# Fitting a minibinder to a Sphingomonas protein E-like domain

A surface of greasy and aromatic side chains, bordered by polar and acidic loops, poses a double problem: a binder has to cover the first while replacing the hydrogen bonds that water offers the second. Such was the site on this surface-adhesin protein E-like domain-containing protein from an unclassified Sphingomonas.

Target: MRTILGLAAIAALSAPLPAAASDWWRVTTNDTSTAYIDIDSLKTDGPWIRAEHTLIYRSPSEQTRVKTVHARVEFNCPKRVSRYRLFRAIDLDGRELHNMTDPDDLAEHPAQKNTIGGDVLDFVCGISRERAVRVANPLTDRP

Starting 68-residue minibinder: MSRAAARRRRIEDLLSREDLTPEEEREILDEFPFLIAFLEYEIIVNPGDEDAKPQLRRLRRLYRELRR

Here is the predicted structure of the unmutated complex.
Amino acid sequence: MRTILGLAAIAALSAPLPAAASDWWRVTTNDTSTAYIDIDSLKTDGPWIRAEHTLIYRSPSEQTRVKTVHARVEFNCPKRVSRYRLFRAIDLDGRELHNMTDPDDLAEHPAQKNTIGGDVLDFVCGISRERAVRVANPLTDRP
Amino acid sequence: MSRAAARRRRIEDLLSREDLTPEEEREILDEFPFLIAFLEYEIIVNPGDEDAKPQLRRLRRLYRELRR
């Protein structure tokens, strides 16, 4: 009579679980917009620090309908300049208006003191983070 | 040369001409929404940018002239 032998258990090695998701911080806000950086996105590439950046307009632009910008920005801390790898613009209904890689040919933009650009650079470069507040999601934040 | 830089130079070349074909006008009108949106964003983020405001005024002026 047949006897079927059981096989040994198969051990499977699985890939590591995904790392924690984003870590968004509200960096600065003014009467026109609020700027956010995802600290978990920071990557160094030579003299540049790349970061995921969100800017939310207080009101949609009447001309362009833009409400939210997501940009991939690179910062050069000693030079105090930034350049764009990605520009993504979204309207108030969540519809994508624009999605452009290298929107300005990696042109370098001054990150002047007392501007949103300067405040974001100072945060990314670790020069000043004292006013920044961790948020769960830029899109639901109420600054 | 990146696509963005080539696109911007193409638009500036078209803008320097006295006459445009209908296809050239369409090309400019297809690019305006992006260029205006990016320049608007740049002015918000870097209000001291001496280049962005004059460029945006020029594009707005041309957009009005190309629309009937």

All structures and binding effects here were computed, not measured in a laboratory. The starting binder, which served as the first lead, met the target mainly through its second helix. Throughout, edited residues belong to the binder and the residues they touch belong to the target.

## Pro33 to Arg, Val45 to Gln

The first design put arginine in place of Pro33, which grazed His98, and glutamine in place of Val45, whose backbone bonded to Gly117. The pair was predicted to stabilize binding greatly and became the current lead.

Arg33 still only grazed His98, but Gln45 hydrogen-bonded to Tyr84 and extended its backbone bonding to Thr115 and Ile116. The binder's Tyr41 also gained packing against His53 and Ala71. A polar residue probably suited this polar edge, though neither edit was tried alone.

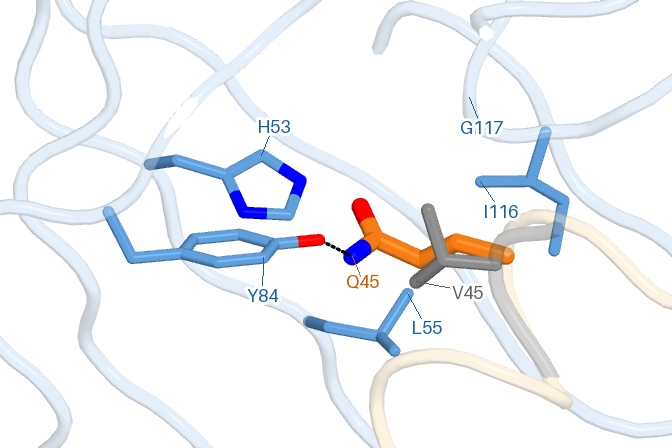
Glutamine (orange) in place of Val45 (gray), with the target's Tyr84, Ile116 and Gly117 in blue. These views use one predicted model apiece and draw its polar contacts as dashes; the text goes by what most predictions agree on, which may be fewer bonds.

## Phe34 and Phe38 to Leu, Glu42 to Ala

Leucine went in place of Phe34, which covered Phe87, His98, Met100 and Pro103, and of Phe38, which covered Tyr84, Phe87, Pro103 and Asp104. Alanine went in place of Glu42, a hydrogen-bond partner of Tyr84 and His109. The computed effect was inconsequential, and the current lead stayed.

The leucines kept their partners, except that Leu34 missed Pro103, while Ala42 lost the hydrogen bonds. New contacts from the binder's Arg7 and Asn46 may have compensated.

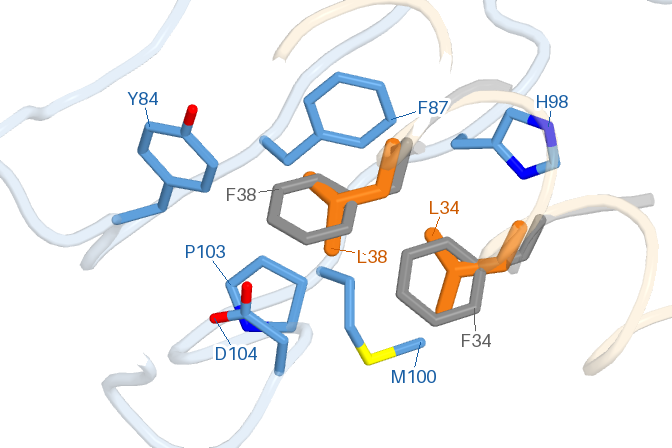
Leucines in place of Phe34 and Phe38, beside the target's Tyr84, Phe87 and Pro103.

## Ala4 to Gln, Tyr41 to Leu

Glutamine went in place of Ala4, which brushed the Asp102–Asp105 loop, and leucine in place of Tyr41, which bonded to His53 and packed among Leu55, Val69, Ala71, Tyr84 and Phe87. The binder was then expected to bind more loosely.

Gln4 reached Asp105, but Leu41 lost His53, Leu55 and Ala71. Leucine was probably too short for this pocket.

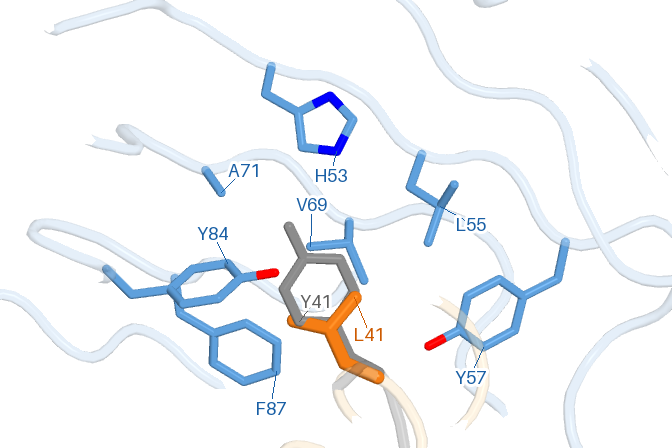
Leucine in place of Tyr41, among the target's His53, Leu55, Val69 and Phe87.

## Arg3 to Glu, Tyr41 to Phe

This design had glutamate in place of Arg3, which skimmed Thr101, and phenylalanine in place of Tyr41, the His53 partner. Against the current lead, the prediction was a loss.

Glu3 packed on Met100. Phe41 kept most of the pocket but, lacking a hydroxyl, lost the His53 bond. The binder's Ser2, Arg7 and Phe34 also shed contacts, so the cause was unclear.

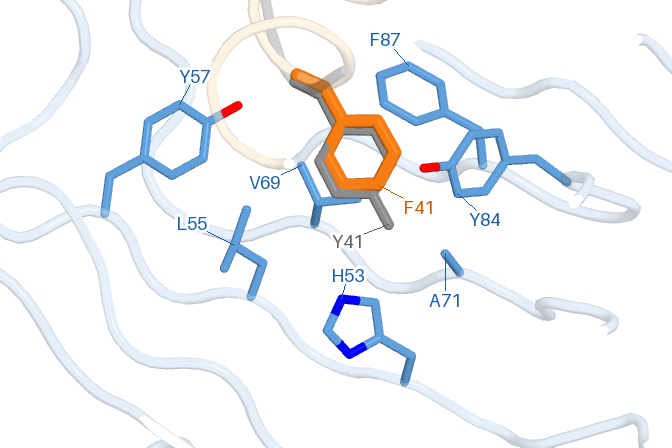
Phenylalanine in place of Tyr41, near the target's His53, Leu55 and Ala71.

## Arg3 to His, Ala4 to Tyr, Gln45 to Pro

Histidine went in place of Arg3 and tyrosine in place of Ala4, both lightly engaged, with proline in place of Gln45, which bonded to Tyr84 and Thr115–Gly117. These edits badly hurt predicted binding.

His3 packed on Met100 and Pro103, while Tyr4 found no steady partner. Pro45 kept the Gly117 backbone bond but lost the others. Proline has neither a backbone NH nor a polar side chain, a likely handicap here.

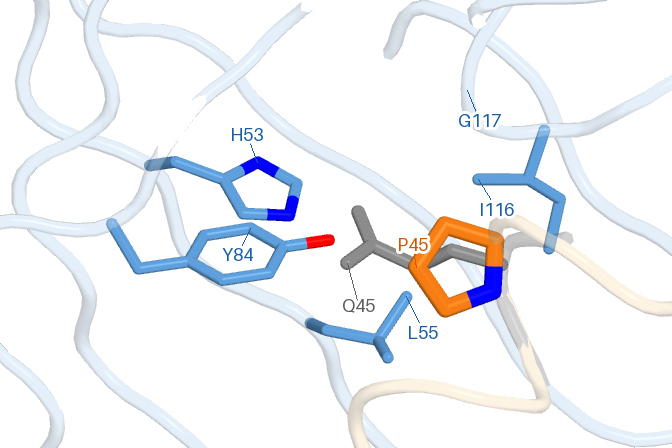
Proline in place of Gln45, beside the target's Tyr84, Ile116 and Gly117.

## Phe34 to Val, Phe38 to Trp, Tyr41 to Phe

Three aromatics around the target's Phe87 changed: valine in place of Phe34, tryptophan in place of Phe38, and phenylalanine in place of Tyr41. Compared with the current lead, modelled affinity fell.

Val34 no longer reached Phe87 or Pro103, Trp38 added Met100, and Phe41 lost His53 and Ala71. Extra bulk at one position apparently could not replace coverage at the others.

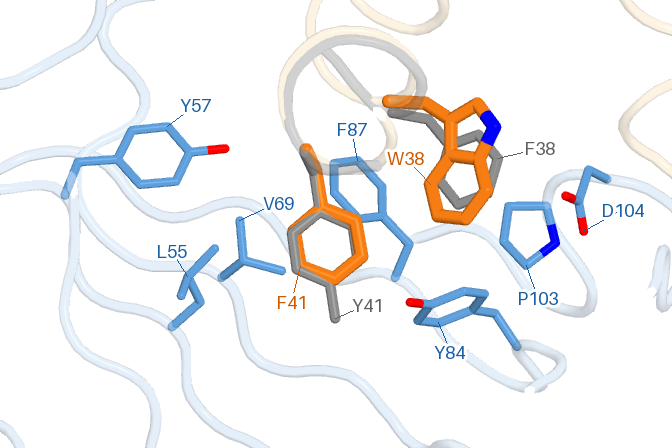
Phenylalanine in place of Tyr41 and tryptophan in place of Phe38, near the target's Tyr84 and Phe87.

## Ser2 to Gly, Arg3 to Glu, Glu42 to Arg

Glycine went in place of Ser2, which bonded to Asp105, glutamate in place of Arg3, near Thr101, and arginine in place of Glu42, which bonded to Tyr84 and His109. The predicted verdict was stabilizing, and this became the current lead.

Gly2 hardly touched Asp105, but the backbones of binder residues 3–5 now bonded to it. The free NH groups at a helix's start are natural partners for aspartate. Arg42 only packed on His109, though its charge may have suited nearby Asp104. The gain, which no single edit could claim, came despite the binder's Tyr41 losing its His53 bond.

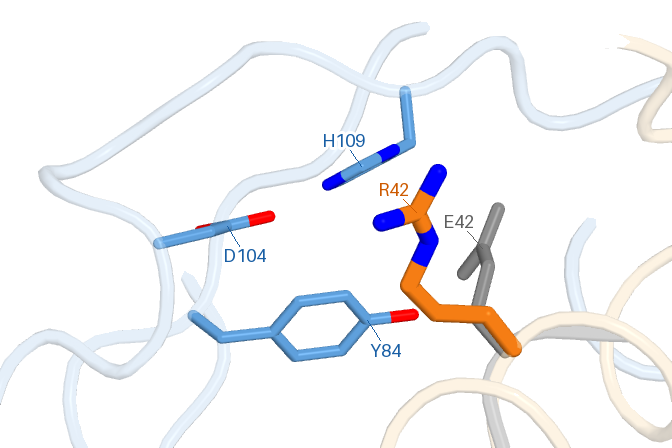
Arginine in place of Glu42, near the target's Tyr84, Asp104 and His109.

## Ala37 to Asn, Asp49 to Glu

Asparagine went in place of Ala37, which rested on Thr64 and Phe87, and glutamate in place of Asp49, which grazed His109. The calculations judged this inconsequential, leaving the current lead in place.

Asn37 bonded to His98 and Glu49 to His109, but Asn37 left Phe87 and the binder's Glu40 lost its Ser61 bond. Gains and losses seemingly cancelled.

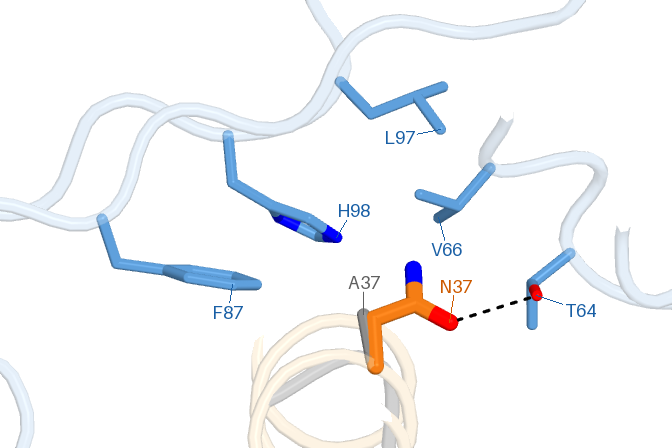
Asparagine in place of Ala37, near the target's Thr64, Phe87 and His98.

## Phe34 to Leu, Glu50 to Gln

Leucine went in place of Phe34, which spanned Phe87, His98, Met100 and Pro103, and glutamine in place of Glu50, which had no steady contact. Looser binding was predicted.

Gln50 remained unengaged, while Leu34 lost Phe87 and Pro103. That shorter reach was the likelier cause, although an earlier combination had absorbed the same edit.

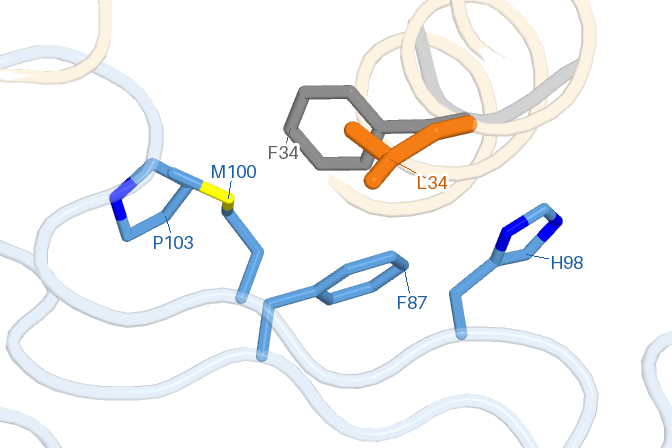
Leucine in place of Phe34, facing the target's Phe87, His98, Met100 and Pro103.

## Arg33 to Pro, Tyr41 to Trp, Ile44 to Lys

This design carried proline in place of Arg33, near His98, tryptophan in place of the pocket-filling Tyr41, and lysine in place of Ile44, which packed on Leu55 and Tyr57. The computed outcome was a large loss.

Pro33 made a backbone bond to His98, Trp41 added Ala71, and Lys44 kept isoleucine's partners. A charge against greasy residues may have been costly, and binder residues 3 and 4 also lost their Asp105 bonds.

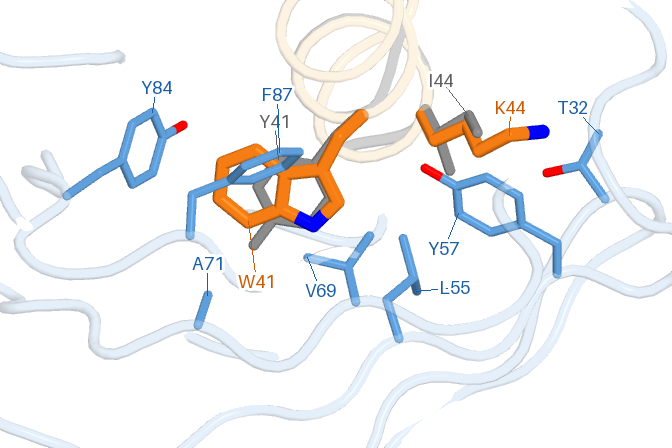
Tryptophan in place of Tyr41 and lysine in place of Ile44, near the target's Leu55, Tyr57 and Ala71.

## Gly2 to Thr, Phe34 to Ile, Ile44 to His

Threonine went in place of Gly2, barely at Asp105, isoleucine in place of Phe34, on the Phe87 patch, and histidine in place of Ile44, on Leu55 and Tyr57. Together they hurt predicted binding.

Thr2 bonded to Asp105, but the backbone bonds from binder residues 3–5 vanished, perhaps a poor trade. Ile34 missed Phe87 and Pro103, and His44 brought polarity to a greasy contact.

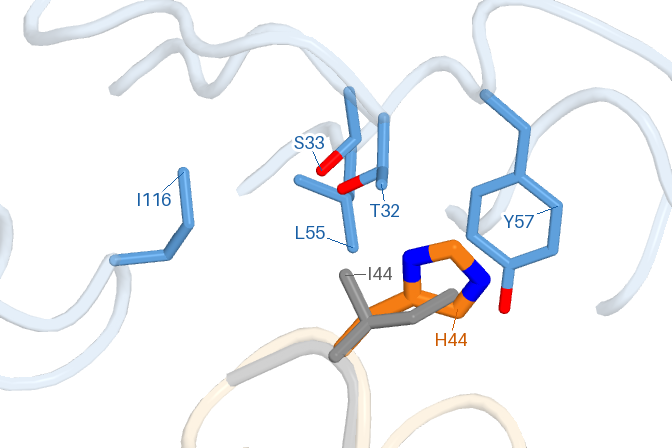
Histidine in place of Ile44, beside the target's Leu55 and Tyr57.

## Phe34 to Leu, Ile36 to Val

Leucine went in place of Phe34, whose ring stretched from Phe87 to Pro103, and valine in place of Ile36, which lay on Thr64. Expected affinity dropped below that of the current lead.

Val36 shifted to Gln63, and Leu34 again fell short of Pro103, reinforcing the case for phenylalanine's reach.

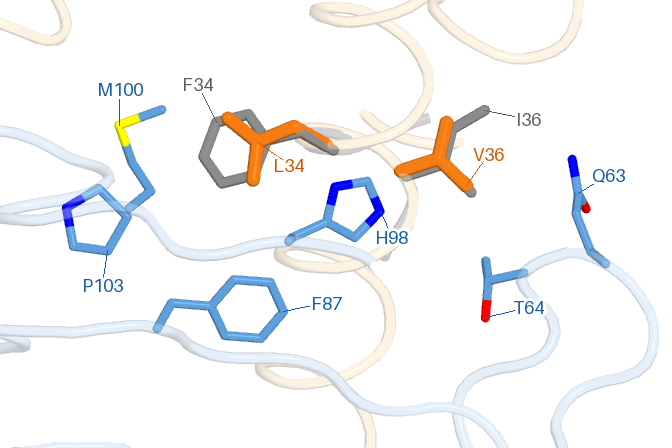
Leucine in place of Phe34 and valine in place of Ile36, near the target's Gln63, Thr64 and Pro103.

## Phe38 to Trp, Arg60 to Gln

Tryptophan went in place of Phe38, which packed on Tyr84, Phe87, Pro103 and Asp104, and glutamine in place of Arg60, which bonded to Gln63. The model found this destabilizing for binding.

Gln60 kept its bond and Trp38 added Met100, but binder residues 3 and 4 lost their Asp105 bonds. The larger ring may have disturbed the fit against that loop.

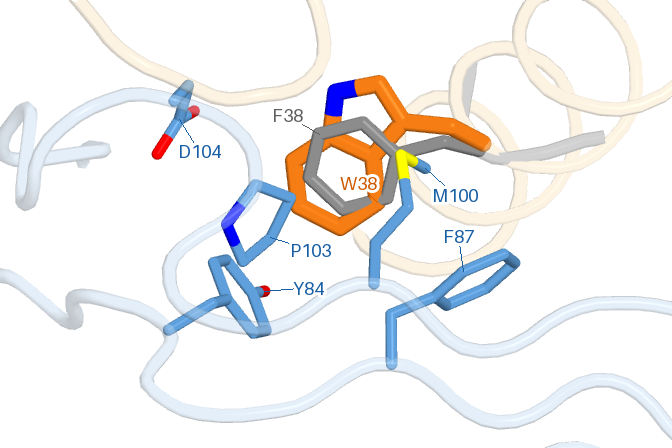
Tryptophan in place of Phe38, near the target's Met100, Pro103 and Asp104.

## Ala4 to Gly, Phe34 to Tyr, Ala37 to Pro

Glycine went in place of Ala4, which sat on Asp104 and Asp105, with tyrosine in place of Phe34 and proline in place of Ala37, both neighbours of Phe87. The predicted verdict was strongly detrimental.

The backbone bonds to Asp105 disappeared, and Tyr34 lost Phe87 and Pro103. Pro37 added Val66 and His98, but proline and glycine both tend to destabilize helices, which may have contributed.

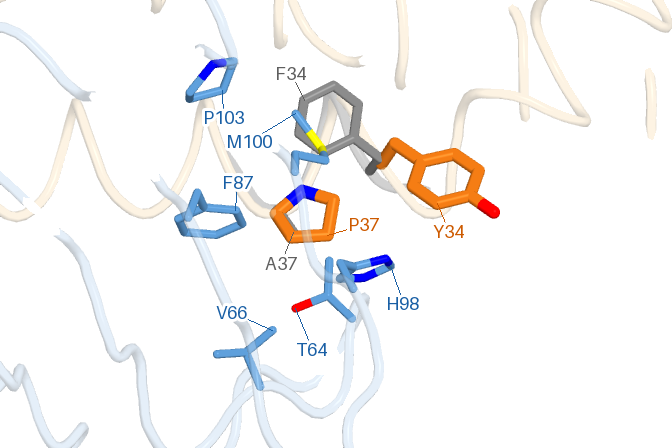
Proline in place of Ala37 and tyrosine in place of Phe34, near the target's Val66, Phe87 and His98.

## Tyr41 to Phe, Arg60 to Gln

Phenylalanine went in place of Tyr41, which packed on Leu55, Val69, Tyr84 and Phe87, and glutamine in place of Arg60, the Gln63 partner. The binder was expected to bind much as before, so the current lead stood.

Both replacements kept every contact. Unlike in the earlier phenylalanine designs, Tyr41 had no His53 bond to lose, which may explain why the ring alone sufficed.

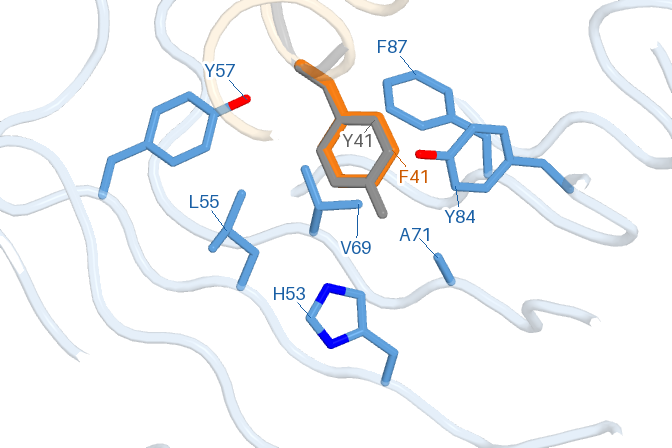
Phenylalanine in place of Tyr41, among the target's Leu55, Val69, Tyr84 and Phe87.

## Glu3 to Phe, Ala4 to Gln, Phe34 to Leu

Phenylalanine went in place of Glu3 and glutamine in place of Ala4, both backbone-bonded to Asp105, with leucine in place of Phe34, on the Phe87 patch. Relative to the current lead, this was a computed loss.

Gln4 gained contacts along Met100–Pro103, but Phe3 lost its Asp105 bond and Leu34 missed Pro103. Either could have outweighed the gain.

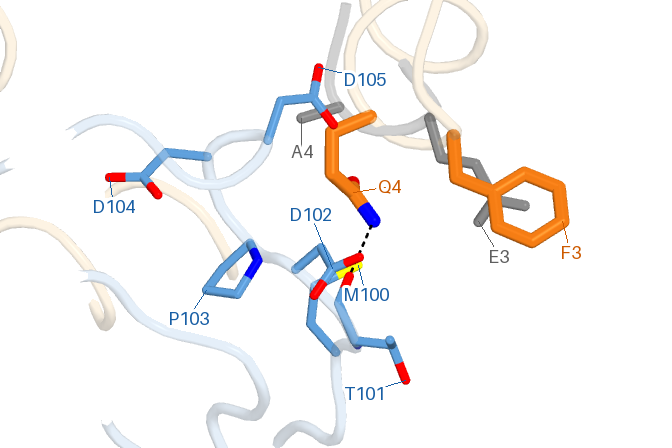
Glutamine in place of Ala4 and phenylalanine in place of Glu3, along the target's Met100–Asp105.

## Ile36 to Val, Phe38 to Trp, Tyr41 to Ser

Valine went in place of Ile36, on Thr64, with tryptophan in place of Phe38 and serine in place of Tyr41, both against Tyr84 and Phe87. The edits hurt modelled binding.

Val36 and Trp38 kept the old partners, but Ser41 touched only Phe87. The emptied pocket was the likely cost.

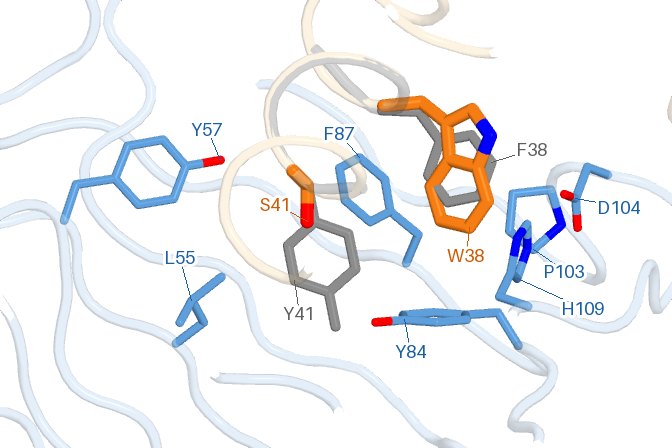
Serine in place of Tyr41 and tryptophan in place of Phe38, near the target's Leu55, Tyr84 and Phe87.

## Arg60 to Gln, Arg68 to Ala

Glutamine went in place of Arg60, which bonded to Gln63, and alanine in place of Arg68, which had no steady contact. Predicted affinity was essentially unchanged, and the current lead stayed.

Gln60 preserved the bond and Ala68 remained unengaged, so neither charge seemed necessary.

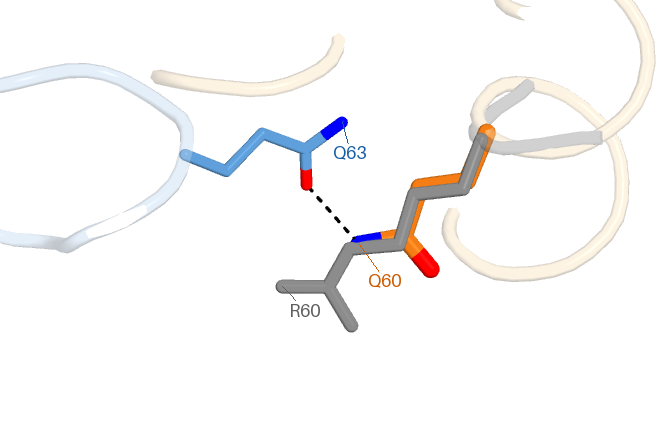
Glutamine in place of Arg60, beside the target's Gln63.

## What this target wants

The best design was the seventh, carrying Gly2, Glu3, Arg33, Arg42 and Gln45. It had a confidently modelled interface and was predicted to bind far better than the start.

Final sequence: MGEAAARRRRIEDLLSREDLTPEEEREILDEFRFLIAFLEYRIIQNPGDEDAKPQLRRLRRLYRELRR

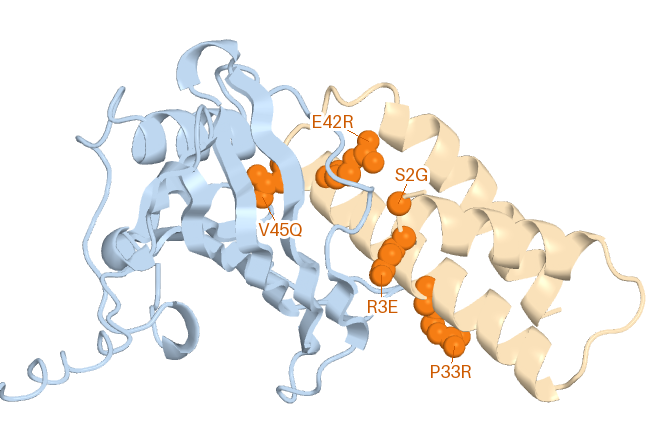
The final complex, with the target pale blue, the binder pale orange and the changed side chains as orange spheres.

The predictions favored an aromatic core on the binder's second helix: phenylalanine at 34 and 38, around the target's Phe87 and Pro103, and tyrosine at 41 in the Leu55–Val69–Tyr84 pocket, where phenylalanine also served in the final lead. Beside these, they favored keeping small Ala37 and hydrophobic Ile44.

At the edges they favored polar partners: Gln45, which in the final model bonded to the target's His53, Thr115 and Gly117, and a first helix offering its backbone to the target's Asp105. The binder's Glu40 bonded to Ser61 and Thr64 but was never edited, and position 60 accepted arginine or glutamine.

Since edits always came in groups, the warnings remain inferences. The predictions generally disfavored smaller side chains at 34 or 41, tryptophan at 38 or 41, polar residues at 44, proline at 37 or 45, and edits that loosened the backbone's hold on the target's Asp105.